# Side-chain swaps in a minibinder for a Knr4/Smi1-like protein

The target is a Knr4/Smi1-like domain-containing protein from a plant metagenome.

Target sequence: MIPAFRHLSPVAPDKLARVLQAWPDVPDDYLLFLAEYGAGSVADDCLVLYGGLIAPQEIYGDAHGVEPLLLLGDDLQGLCIAFDTRDATVVEVDPTNRHVERVADTFTEFIHAYLQEPG

Starting binder: QNVSIEVDEDALNRILEGDEDAEVDITVNVDIDGETRTFTATFKGSEEFALIEKFDVGDERYVLFLFIIIEGNSYTFVWKIIKR

Computed backbone of the complex, before any changes:
Amino acid sequence: MIPAFRHLSPVAPDKLARVLQAWPDVPDDYLLFLAEYGAGSVADDCLVLYGGLIAPQEIYGDAHGVEPLLLLGDDLQGLCIAFDTRDATVVEVDPTNRHVERVADTFTEFIHAYLQEPG
Amino acid sequence: QNVSIEVDEDALNRILEGDEDAEVDITVNVDIDGETRTFTATFKGSEEFALIEKFDVGDERYVLFLFIIIEGNSYTFVWKIIKR
């Protein structure tokens, strides 16, 4: 068991189906991660992973400035985490000004940063 | 990579029409590099259908995800094969 993932619950098949329906080209590693480890709290609330992908319109009411993004979670400190569907990179989104910053090239790279112990 | 799906269409249509007691077996054939792998699962009208199967072809490992999306009276199979 990986300590950082101990509070995750595997995502149910119906939710996996909706992820694939929403984004047929969803990254393989993300889909496998949801199926195997799932969603919930990562590294004791350093990150919350959703049980699927959320369109920006559902949270912000519109997608201005963030149209290609699908939200996968949040860091509980005011930033959302998303995929940029144009290149499958992982980005941070500040919902107050919709500033977007790339933080990883793949979901695996992103989530493995949480395996490091805090200094 | 080729995926073919075998299902009794009359039985599936009963489920699409709302018969929660209806069931149908869905057979999925996956062909990779000339080798065929076959998976069968039961779709029950009271539940959503999902098939997730791990398999090998030669030294390569794969995962098949296959689902049915129902919208009104129509359906679509959605699937993805991932090489691990």

Every structure and every effect on binding described here is a computed prediction, not a measurement.

## 1. Val78Leu and Lys80Arg

Both swaps lie on binder strand 6. Val78 and Lys80 touch target Leu20, and the lysine also hydrogen-bonds to the target's Val26 backbone and forms a salt bridge with its Asp28.

The pair is predicted to stabilize the complex greatly and becomes the running best. Leu78 reaches target Gln21 as well as Leu20. Arg80 keeps the lysine's contacts, packs against target Val26 and hydrogen-bonds to the target's Pro24 backbone, while binder Phe65 gains target Leu16. Leucine's reach and arginine's branched array of hydrogen-bond donors may both contribute.

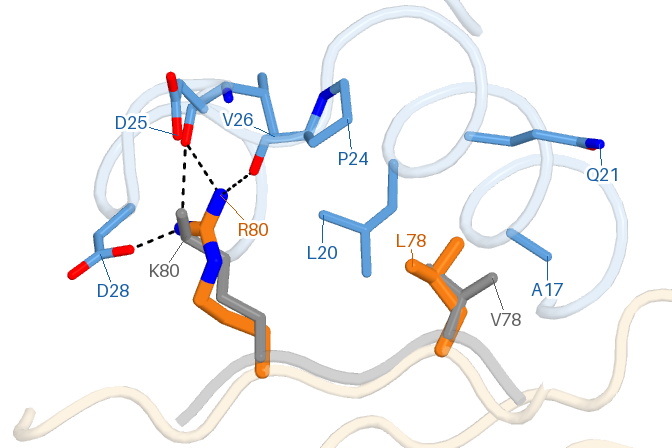
Lys80Arg and Val78Leu, with old side chains in gray, new ones in orange, and target residues including Leu20, Gln21, Pro24, Val26 and Asp28 in blue. Throughout, dashed lines are the polar contacts of just the one model drawn; some don't hold up in repeat predictions, and the text doesn't count them.

## 2. Glu48His and Arg80Thr

Glu48, on binder strand 4, sits near the similarly charged target Asp14. Binder Arg80 engages target Leu20, Pro24, Val26 and Asp28.

Affinity is expected to be sharply reduced, and the running best stands. No reliable binding pose emerges. Threonine is probably too short to replace arginine's bonds, though the histidine may share responsibility.

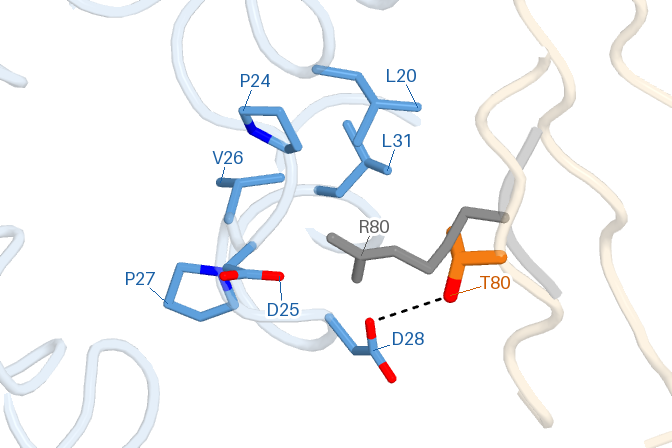
Arg80Thr beside target Pro24, Val26 and Asp28.

## 3. Glu48Leu and Leu78Pro

This variant replaces the binder's acid near target Asp14 and its strand 6 leucine against target Leu20 and Gln21.

It is predicted to destabilize the complex severely and is dropped. The binder cannot be placed with confidence. Proline lacks a backbone amide hydrogen and fits poorly within a sheet, so it may distort the strand and mask any effect of Leu48.

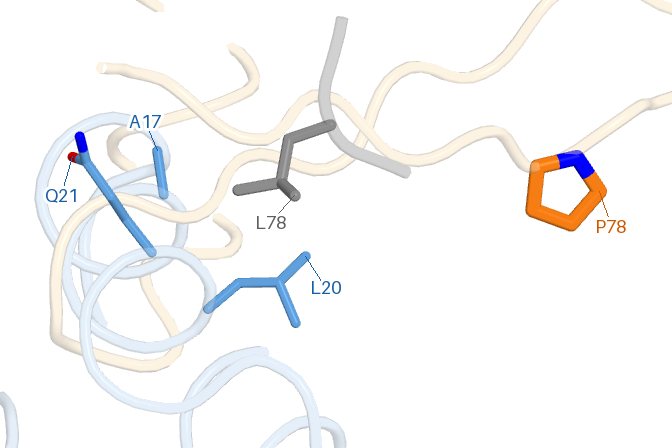
Leu78Pro laid onto the earlier design's pose, with target Ala17, Leu20 and Gln21.

## 4. Glu48Thr and Leu78Ala

The same binder residues, Glu48 near target Asp14 and Leu78 against target Leu20 and Gln21, both become smaller.

These swaps are expected to reduce affinity, so neither is kept. Thr48 rests on target Pro13 and Asp14, while Ala78 retains only Leu20. Lost packing at position 78 plausibly outweighs any relief from charge repulsion.

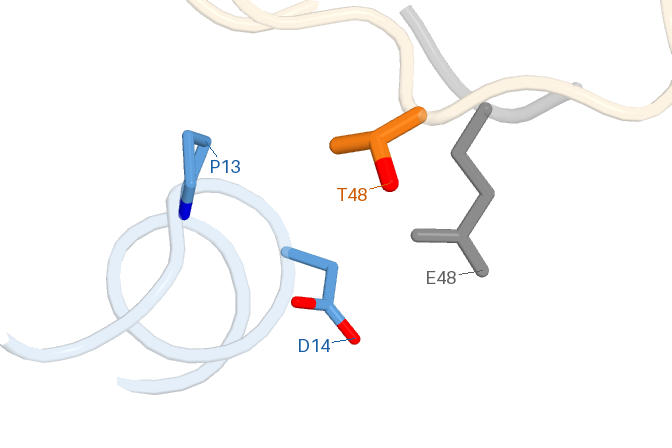
Glu48Thr next to target Pro13 and Asp14.

## 5. Phe67Leu and Ile69Leu

On binder strand 5, Phe67 lies across target Pro13, Leu16, Ala17 and Leu20, and Ile69 meets target Gln21.

A large destabilization is predicted, leaving the running best unchanged. Leu67 touches target Ala17, Leu20 and Gln21 but misses Pro13 and Leu16. Binder Leu69 keeps the Gln21 contact, which binder Leu78 loses. The aromatic ring seems to cover this nonpolar helix face more fully than leucine can.

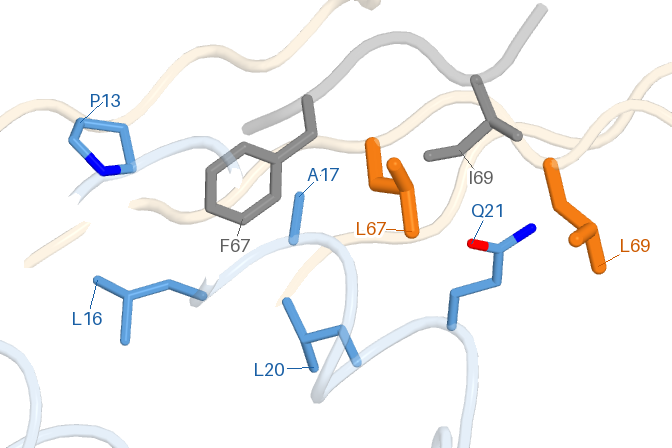
Phe67Leu and Ile69Leu facing target Pro13, Leu16, Ala17, Leu20 and Gln21.

## 6. Glu48Asp and Ile52Leu

Both positions belong to binder strand 4, where Glu48 neighbors target Asp14 and Ile52 grazes target Pro13 and Leu16.

The variant is expected to reduce affinity and is set aside. Asp48 leaves a negative charge beside target Asp14, Leu52 only brushes target Ala35, and binder Leu78 loses target Gln21. The repulsion apparently persists while packing loosens.

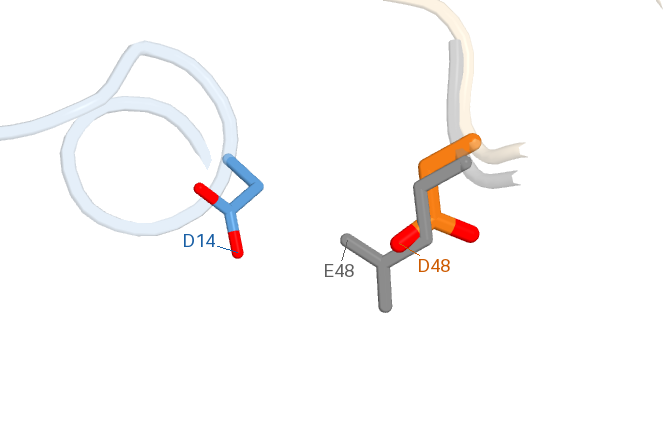
Glu48Asp alongside target Asp14.

## 7. Leu12Met and Ala50Ser

Leu12, in binder helix 1, has no lasting contact with the target. Ala50, on strand 4, touches target Pro13.

Together the swaps are predicted to stabilize the complex, and both enter the running best. Met12 makes no consistent contact either, Ser50 still meets Pro13, and binder Phe65 loses target Leu31. These contacts do not explain the gain.

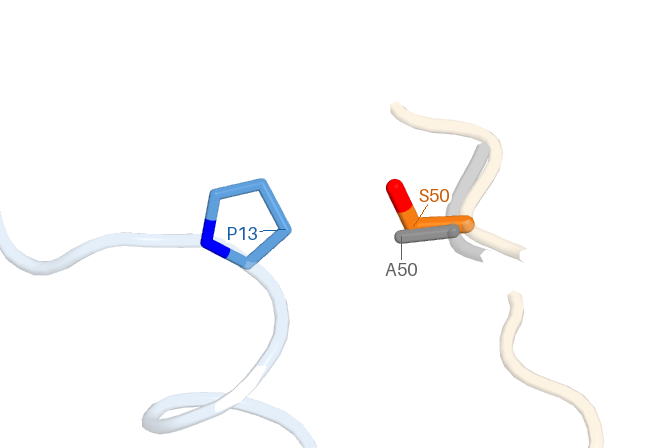
Ala50Ser with target Pro13.

## 8. Glu48Gln and Ile52Val

Binder Glu48 remains close to target Asp14, and in the running best binder Ile52 now rests against target Pro13.

Reduced affinity is expected, and the swaps are discarded. Gln48 finds no stable partner, and Val52 only skims Pro13. Removing the charge without adding packing may be too little to offset the shorter side chain at position 52.

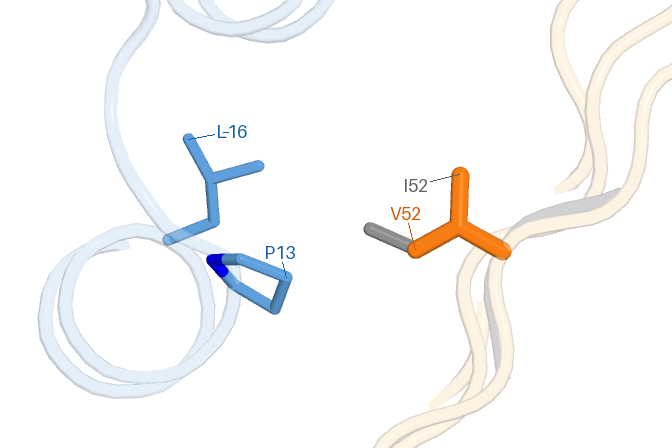
Ile52Val near target Pro13 and Leu16.

## 9. Phe65Ile and Arg84Tyr

Phe65, on binder strand 5, contacts target Leu16 and Ala35. The binder's terminal Arg84 touches target Leu32 and forms a salt bridge with target Glu36.

This combination is predicted to destabilize the complex strongly and goes no further. Its bound arrangement is uncertain. Losing the broad ring at 65, the positive charge at 84, or both could be the cause.

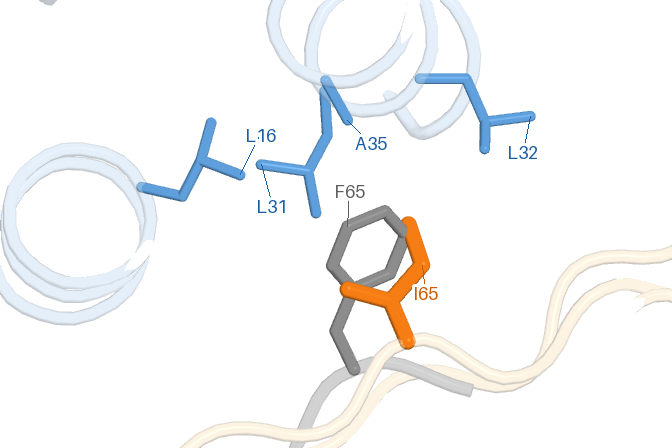
Phe65Ile among target Leu16, Leu31, Leu32 and Ala35.

## 10. Ser50Tyr and Glu71Tyr

Tyrosine replaces binder Ser50, which touches target Pro13, and Glu71 on strand 5, which currently has no persistent target contact.

The swaps are expected to reduce affinity, so the running best holds. Tyr50 still touches Pro13, Tyr71 gains nothing, and binder Arg84 loses target Leu32. The rings add bulk without new partners, but the contacts give no clear cause.

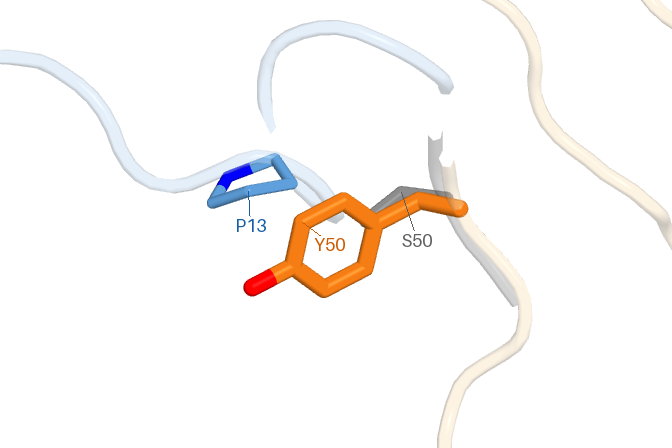
Ser50Tyr beside target Pro13.

## 11. Phe67Leu and Glu71Ala

Binder Phe67 covers target Pro13, Leu16, Ala17 and Leu20, whereas binder Glu71 has no regular partner.

The prediction is a greatly destabilized complex, and the variant is abandoned. No dependable pose is found. Phe67Leu is shared with variant 5, which points toward the missing ring, although neither variant tests it alone.

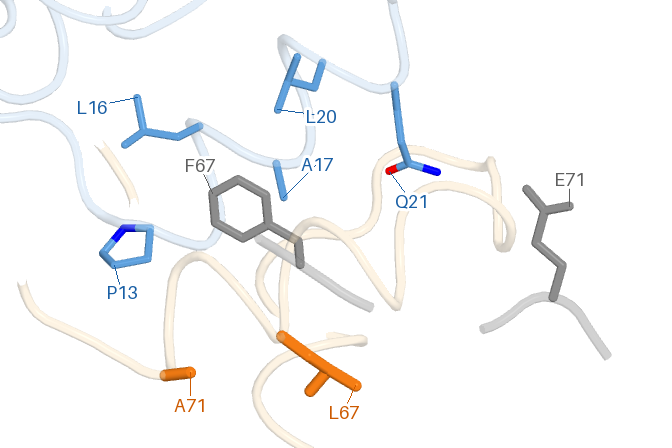
Phe67Leu and Glu71Ala superimposed on the earlier design's pose, with target Pro13, Leu16, Ala17, Leu20 and Gln21.

## 12. Ile52Val and Arg80Met

Binder Ile52 meets target Pro13. Binder Arg80 bonds to the target backbone at Pro24 and Val26, pairs with Asp28 and now leans on Leu31.

Expected affinity is much reduced, and neither swap is retained. The new contacts cannot be assigned reliably. Methionine is long but has no charge or side-chain donors, suggesting that length alone is insufficient; Val52 may add to the loss.

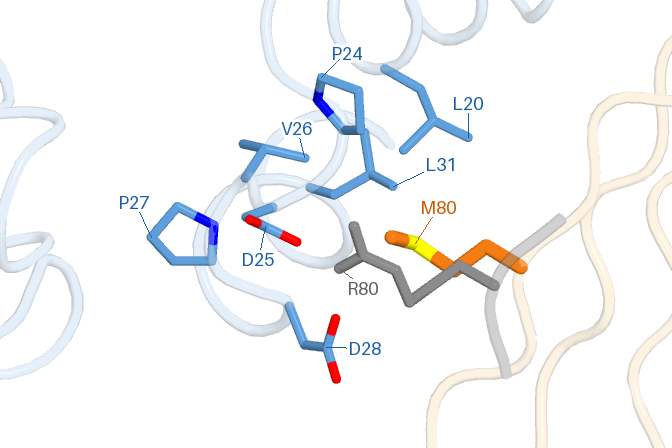
Arg80Met with target Pro24, Val26, Asp28 and Leu31.

## 13. Phe65Leu and Arg80Glu

Here the swaps replace the binder's ring against target Leu16 and Ala35, and its arginine bonded to target Pro24, Val26 and Asp28.

They are predicted to destabilize the complex heavily and are not adopted. The binder has no well-defined placement. Glutamate would probably repel target Asp28 and cannot donate hydrogen bonds to backbone carbonyls, while Leu65 offers less packing surface.

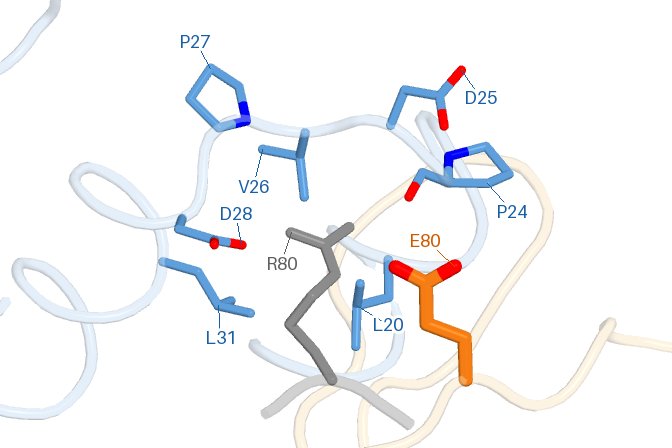
Arg80Glu laid over the earlier design's pose, near target Pro24, Val26 and Asp28.

## 14. Phe67Tyr and Ile82Leu

Binder Phe67 sits on target Pro13, Leu16, Ala17 and Leu20. Ile82, on binder strand 6, contacts target Asp28, Leu31 and Leu32.

A steep reduction in affinity is expected, so the running best stays. With no trustworthy pose, explanations are tentative: tyrosine may bury an unpaired hydroxyl in a nonpolar patch, or leucine's different branching may fit poorly at 82.

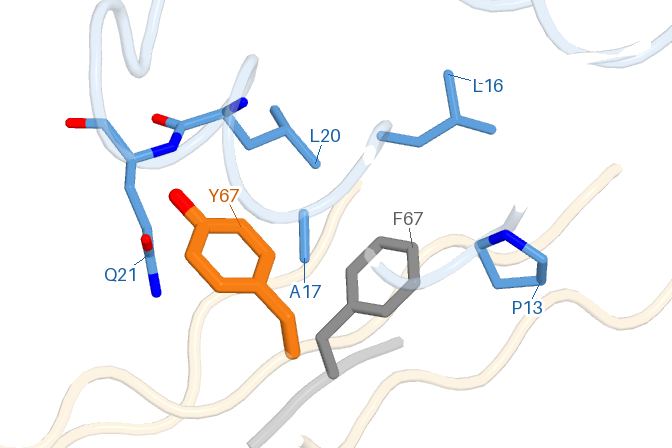
Phe67Tyr facing target Pro13, Leu16, Ala17 and Leu20.

## 15. Arg80Asn and Arg84Ile

Both binder arginines form salt bridges, Arg80 with target Asp28 and Arg84 with target Glu36. They also touch target Leu31 and Leu32, respectively.

Replacing them is predicted to destabilize the complex greatly, and both arginines stay. The variant yields no convincing pose. It likely loses charge complementarity with the acidic helix, and asparagine may be too short to reach the target's loop backbone.

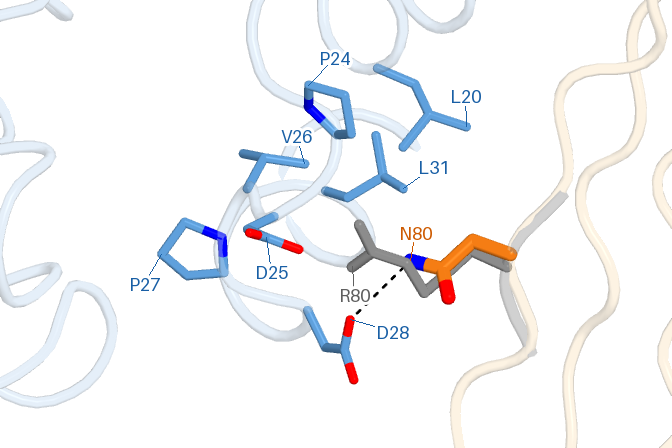
Arg80Asn near target Pro24, Val26, Asp28 and Leu31.

## 16. Phe67Met and Arg80Trp

These swaps alter the binder's ring over target Pro13, Leu16, Ala17 and Leu20, and its polar link to target Pro24, Val26 and Asp28.

The pair is expected to reduce affinity drastically and is left behind. How the binder would sit is unresolved. Flexible methionine probably cannot reproduce the ring's flat surface, and tryptophan supplies bulk without a salt bridge.

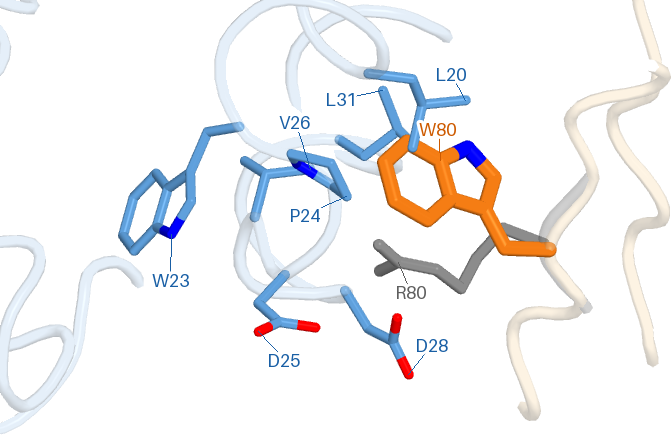
Arg80Trp placed on the earlier design's pose, with target Trp23, Pro24, Val26 and Asp28.

## 17. Glu48Ile and Lys54Thr

On binder strand 4, Glu48 still lies near target Asp14, and Lys54 makes no sustained target contact.

The swaps are expected to enhance affinity and join the running best. Ile48 packs against target Asp14, Ala17 and Arg18, while Thr54 remains without a partner. Binder Phe65 regains target Leu31, binder Glu71 hydrogen-bonds to target Gln21, and binder Arg84 loses target Leu32.

Exchanging repulsion for packing is a plausible explanation, though Thr54 may contribute. Earlier variants that removed this acid also changed position 52, 78 or 80, which could have hidden a benefit.

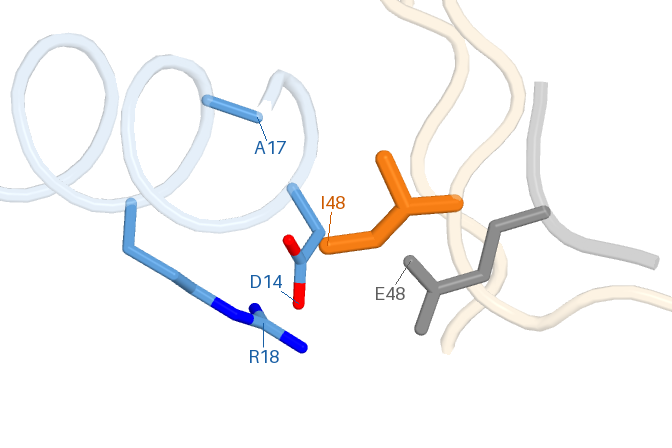
Glu48Ile beside target Asp14, Ala17 and Arg18.

## What this target wants from a binder

Variant 17 is the overall best and is predicted to form a far more stable complex than the starting binder. It carries Leu12Met, Glu48Ile, Ala50Ser, Lys54Thr, Val78Leu and Lys80Arg.

Final binder: QNVSIEVDEDAMNRILEGDEDAEVDITVNVDIDGETRTFTATFKGSEIFSLIETFDVGDERYVLFLFIIIEGNSYTFLWRIIKR

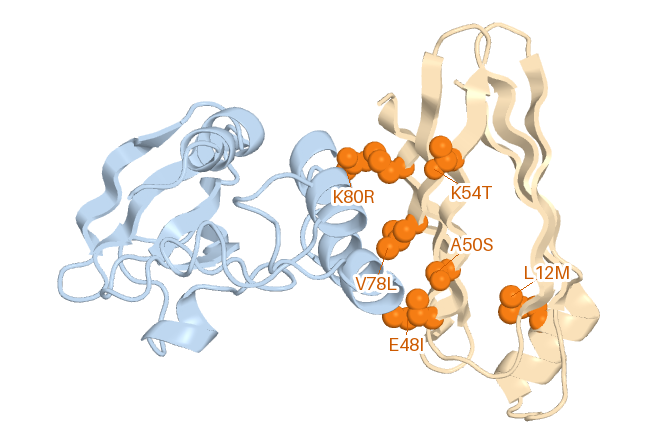
The final complex, with the target in pale blue, the binder in pale orange and side chains that differ from the start as orange spheres.

The predictions favor a binder sheet that lays nonpolar side chains across the target's helices. Phe67 covers target Pro13, Leu16, Ala17 and Leu20, and Phe65 covers target Leu16, Leu31, Leu32 and Ala35. Aliphatic binder residues extend that surface: leucine at 78 and isoleucine at 48, 52, 69 and 82.

Among polar contacts, they favor arginine at binder position 80, where it can reach both the target's loop backbone and its Asp28. Binder Arg84 pairs with target Glu36, and binder Glu71 offers a less consistent hydrogen bond to target Gln21.

They disfavor replacing Arg80 or either of those phenylalanines, shortening position 52 or 78, and putting proline in strand 6. An acid at 48, facing target Asp14, also appears less suitable than isoleucine. Because every variant combines two swaps, these preferences are inferences, best supported at binder positions 67 and 80.